User: The target is a 2Fe-2S iron-sulfur cluster binding domain-containing protein from Vibrionaceae: MFGLFKKIPVDIDDKAYSASKKSTLLRVCLSNGINIQHKCQSGICKKCAVVEHTSQGDITVLACQRIILPTQTNRFSTIK

The starting minibinder is: PSIVDVINAFERATPANFEMRVDALEDAVDRASKLEKRQAMIALRRLRRRLEARLAQLTGPEFRIERQLIEAKLFIIADAQRALANS

Where do they meet?

Advisor: Binder helices 2 and 4 and a loop face the target's N-terminus, its Lys21, Lys22 and Arg27, and a stretch including Ile67 to Thr71. All structures and outcomes here are model predictions, with no binding measured. Each mutant is compared with the parent, the best binder so far.

User: What does Pro15Leu/Glu26Val do to the binder?

Advisor: It is computed to be unfavorable. Leu15 reaches target Ile67, but binder Phe18 loses that contact, and Val26 cannot keep glutamate's salt bridge to target Lys22.

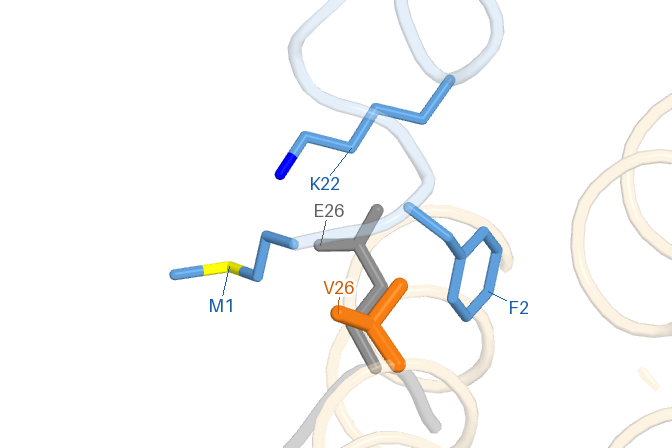
Glu26Val near target Met1, Phe2 and Lys22, with the old side chain gray, the new orange and target residues blue. The close-ups each come from a single predicted structure, whose polar contacts are dashed; some don't hold up in repeat predictions, and the text doesn't count them.

User: And Phe18Tyr/Glu26Gln?

Advisor: This pair is predicted to be advantageous and becomes the parent. Tyr18 still packs against target Lys22 and Ile67. Gln26 gives up target Met1 and the salt bridge but keeps Phe2 and gains Leu4, which binder Val22 also reaches. A neutral side chain may suit this hydrophobic patch, though neither substitution is isolated.

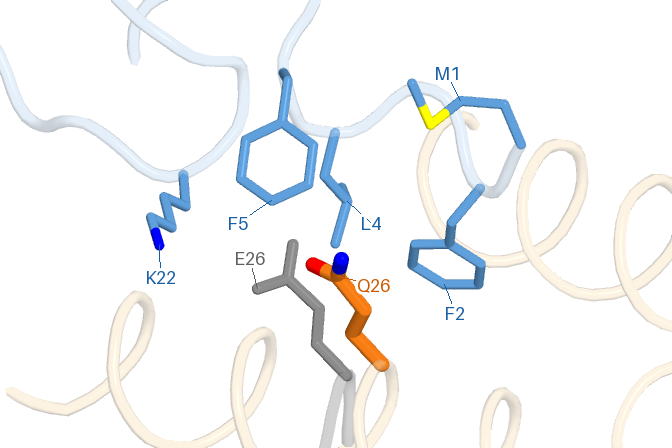
Glu26Gln with target Met1, Phe2, Leu4 and Lys22.

User: What about Ala16Arg/Ala72Arg?

Advisor: It is predicted to be severely damaging, leaving no reliable pose. Ala16 only grazed target Gln41, while Ala72 sat against target Ile67, where arginine may not fit.

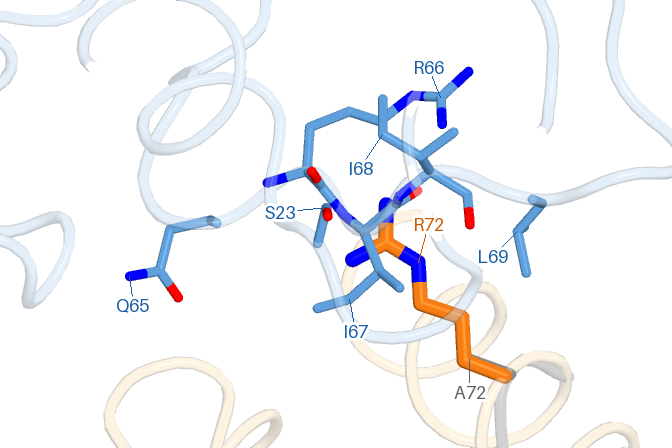
Ala72Arg, overlaid on the parent's pose, with target Gln65, Arg66, Ile67 and Leu69.

User: How does Gln26Tyr/Ile76Asn fare?

Advisor: The computed effect is unfavorable. Tyr26 keeps target Leu4 but loses Phe2. Asn76 hardly reaches target Lys21, whose hydrocarbon stem probably suits isoleucine better.

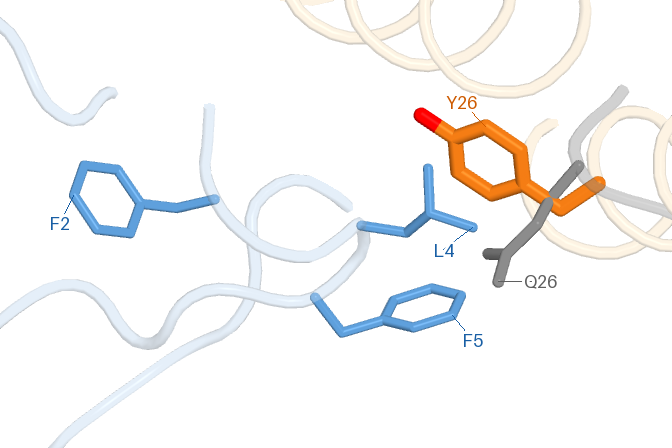
Gln26Tyr with target Phe2, Leu4 and Phe5.

User: Arg64Leu/Ile76Gly?

Advisor: These are computed to be strongly unfavorable. Leu64 retains target Ile59 but loses the salt bridge to Glu52, and Gly76 loses target Lys21. Binder Gln26 also leaves target Phe2 and Leu4, despite a new hydrogen bond from binder Glu71 to target Gln72. Glycine may destabilize helix 4.

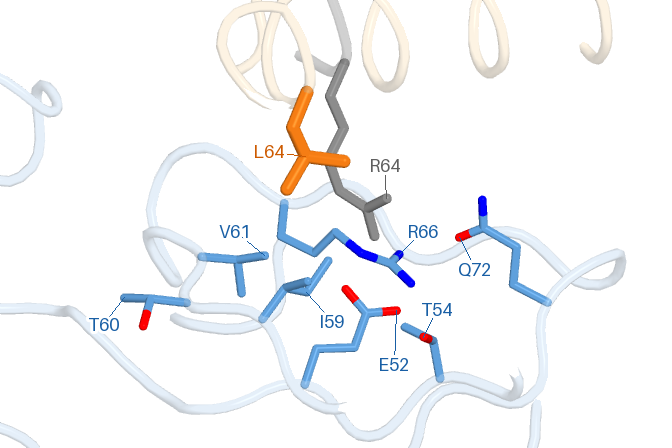
Arg64Leu with target Glu52, Ile59 and Arg66.

User: What happens with Pro15Arg/Arg64Gln?

Advisor: The mutant is predicted to be highly damaging. It has no dependable pose to show what replaces Pro15's packing on target Gln65 or Arg64's contacts with target Glu52 and Ile59.

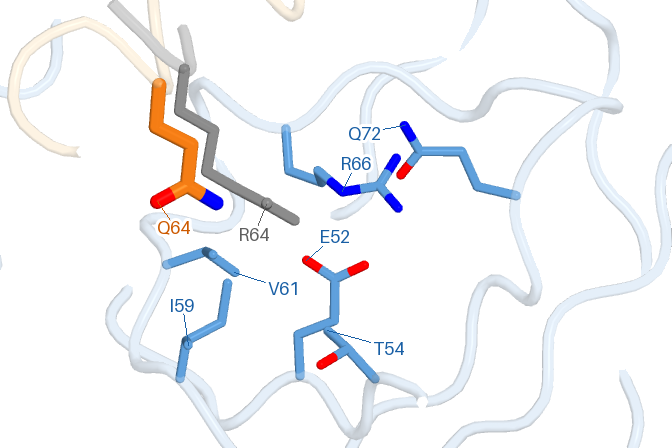
Arg64Gln with target Glu52, Ile59 and Arg66.

User: And Pro15Val/Glu19Gln?

Advisor: That is computed to be unfavorable. Val15 adds target Ile67 and Gln19 stays against target Lys22, but binder Val22 and Gln26 lose target Leu4. Proline's rigidity may help position the binder.

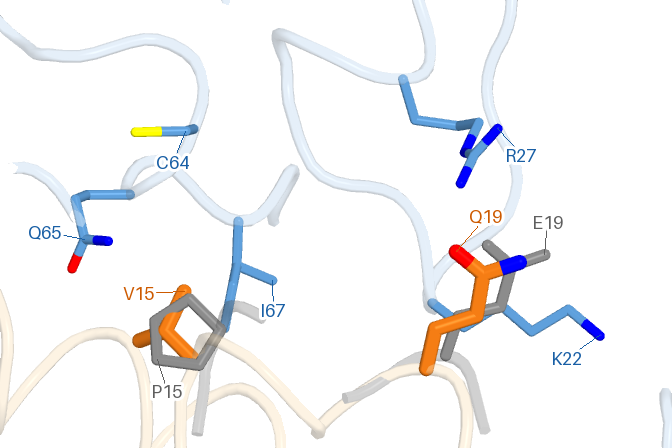
Pro15Val/Glu19Gln with target Lys22, Arg27, Gln65 and Ile67.

User: What does Ile65Lys/Ala80Leu do?

Advisor: It is predicted to be damaging. Lys65 still meets target Gln65, but Leu80 loses alanine's contact with target Phe2, as do binder Gln26 and Val29. Leucine may be too bulky for this pocket.

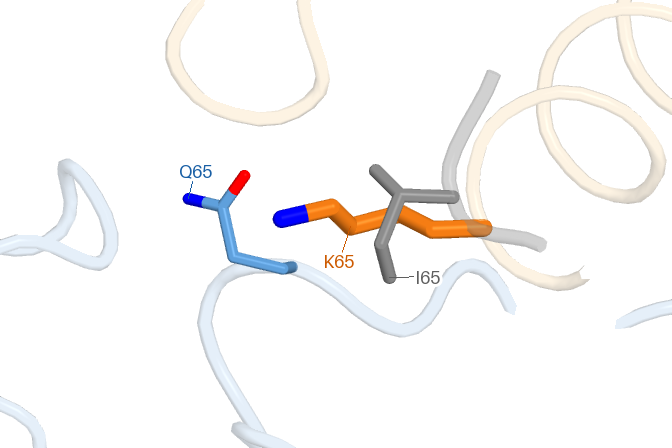
Ile65Lys with target Gln65.

User: Pro15Leu/Phe75His?

Advisor: The pair is computed to be unfavorable. Leu15 again adds target Ile67, while the smaller His75 keeps target Pro70 but loses Thr71. Binder Arg64 also leaves target Glu52 and Ile59.

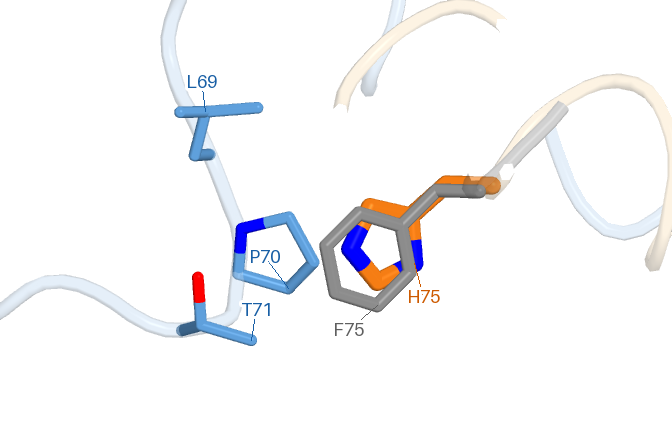
Phe75His with target Leu69, Pro70 and Thr71.

User: How about Phe75Tyr/Asp79Lys?

Advisor: This is predicted to be severely damaging, and the pose becomes uncertain. Phe75 lay against target Pro70 and Thr71, and Asp79 paired with target Lys21. Reversing that charge plausibly turns attraction into repulsion.

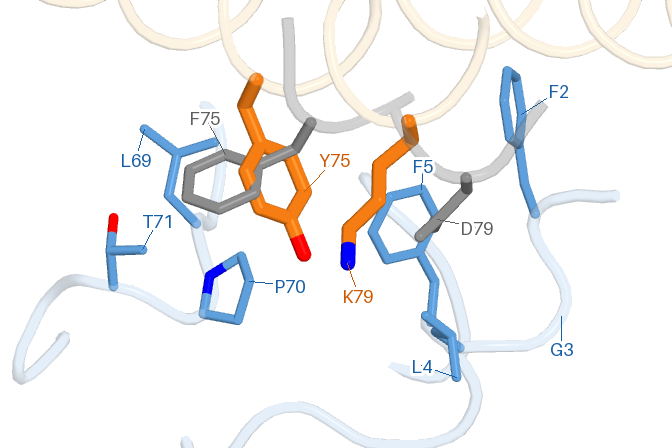
Phe75Tyr/Asp79Lys with target Phe2, Leu4, Pro70 and Thr71.

User: And Gln26Tyr/Ile65Phe?

Advisor: Together they are computed to be very unfavorable. Tyr26 abandons target Phe2 and Leu4 and only brushes Lys21, while Phe65 moves from target Gln65 to Val61. Both Tyr26 mutants lose that residue's contact with Phe2, suggesting the ring fits poorly.

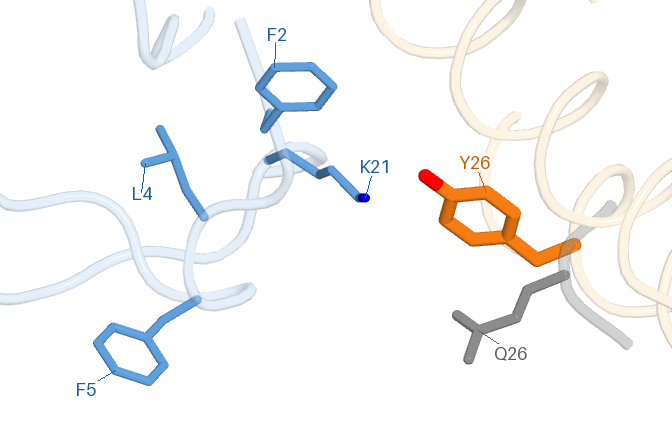
Gln26Tyr with target Phe2, Leu4 and Lys21.

User: What about Glu71Arg/Asp79Ile?

Advisor: The predicted effect is highly damaging. Arg71, like the glutamate, only skims target Leu69. Ile79 packs against target Phe2, Phe5 and Lys21 but forms no salt bridge, and helix 2 loses target Leu4. Hydrophobic contact may not replace the charge pair.

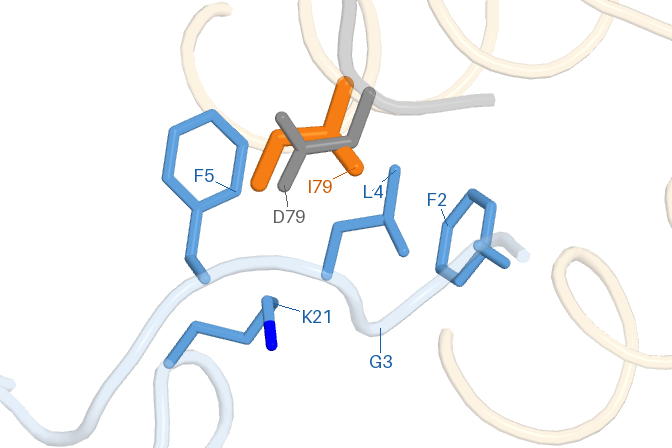
Asp79Ile with target Phe2, Phe5 and Lys21.

User: Pro15Met/Ala80Pro?

Advisor: This mutant is computed to be strongly unfavorable. Met15 adds target Ile67 and Pro80 keeps target Phe2, but contacts with target Leu4 and Ile59 disappear. Proline lacks a backbone NH and probably distorts helix 4.

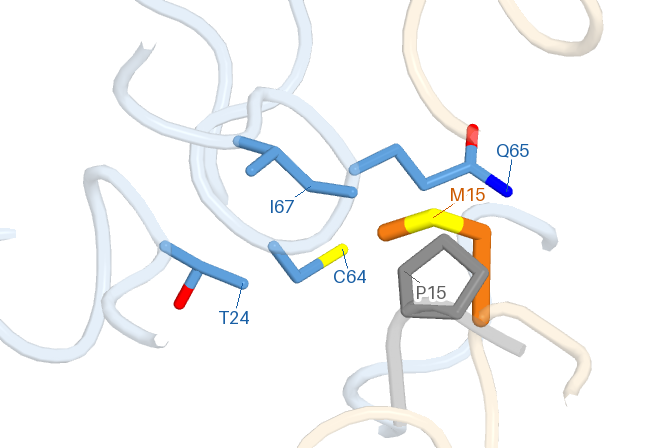
Pro15Met with target Thr24, Gln65 and Ile67.

User: How does Gln68Asn/Ala83Tyr fare?

Advisor: It is predicted to be highly advantageous and becomes the parent. The shorter Asn68 trades target Leu69 for Ile67, packing against it and hydrogen bonding to its backbone. Tyr83 adds target Met1 to alanine's Phe2 contact. Either gain may outweigh losing target Leu4 and the salt bridge between binder Arg64 and target Glu52.

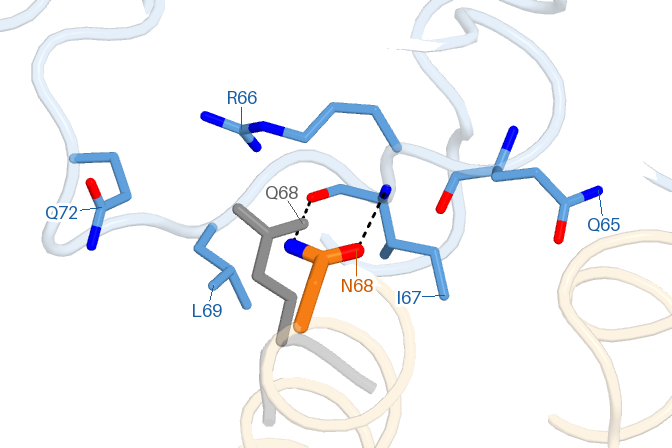
Gln68Asn with target Arg66, Ile67 and Leu69.

User: And Phe63Gln/Ala78Glu?

Advisor: They are predicted to be tolerated, with essentially no change, so the parent stays. Neither position holds a lasting contact with the target, before or after.

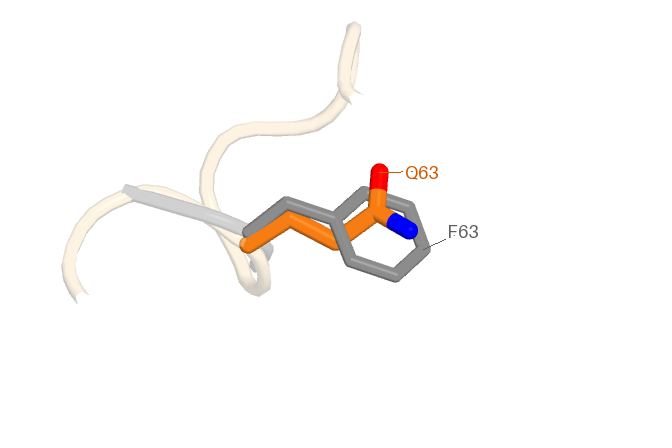
Phe63Gln, with no target residue near enough to draw.

User: What does Asp30Leu/Phe75His do?

Advisor: This combination is computed to be favorable and is carried forward. Leu30 loses aspartate's hydrogen bond to the target Phe2 backbone, and His75 keeps only Pro70 of target Leu69, Pro70 and Thr71. However, binder Val22 and Gln26 regain target Leu4, and Asn68 reaches target Arg66. The local losses do not explain the gain, and His75 also appeared in an unfavorable mutant, so its own effect is unclear.

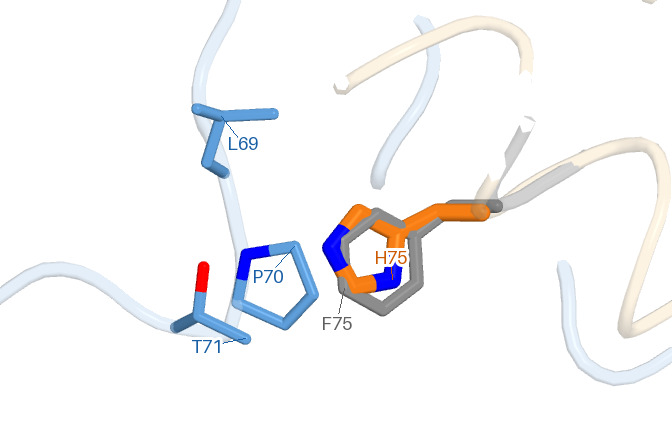
Phe75His with target Leu69, Pro70 and Thr71.

User: Asp23Arg/Leu30Met?

Advisor: It is predicted to be damaging. Met30 packs against target Met1, whereas leucine only grazed Phe2. Arg23 replaces the salt bridge to target Lys22 with a nearby like charge, the likelier cause.

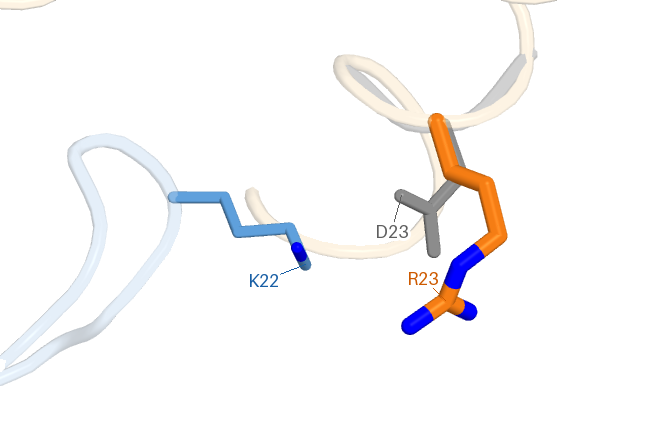
Asp23Arg with target Lys22.

User: Which design is best overall?

Advisor: Phe18Tyr/Glu26Gln/Asp30Leu/Gln68Asn/Phe75His/Ala83Tyr is computed to be far more favorable than the start, with a confidently modelled interface: PSIVDVINAFERATPANYEMRVDALQDAVLRASKLEKRQAMIALRRLRRRLEARLAQLTGPEFRIERNLIEAKLHIIADAQRYLANS

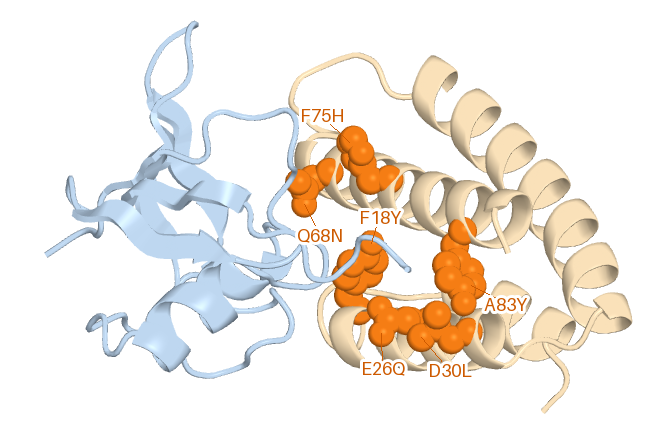
The final complex, with the target pale blue, the binder pale orange and substituted side chains as orange spheres.

User: What does this target want from a binder?

Advisor: The predictions favor acidic binder residues at 23 and 79, paired with target Lys22 and Lys21, with Glu19 facing target Arg27. They favor enclosing target Phe2 and Leu4 with the binder's compact Val22, Val29 and Ala80 and neutral Gln26. Target Ile67 is held by an aromatic at binder position 18, a small Ala72 and the backbone hydrogen bond from Asn68. Binder Ile76 supplies hydrophobic packing on target Lys21, and a ring at 75 covers target Pro70. Binder Tyr83 and Leu30 came with gains, but neither makes a firm contact in the final model.

The predictions disfavor positive charge facing the target's lysines, bulk at binder positions 26, 72 and 80, glycine or proline within helix 4, and replacing Pro15. Every substitution came in a pair, so these individual preferences remain inferences.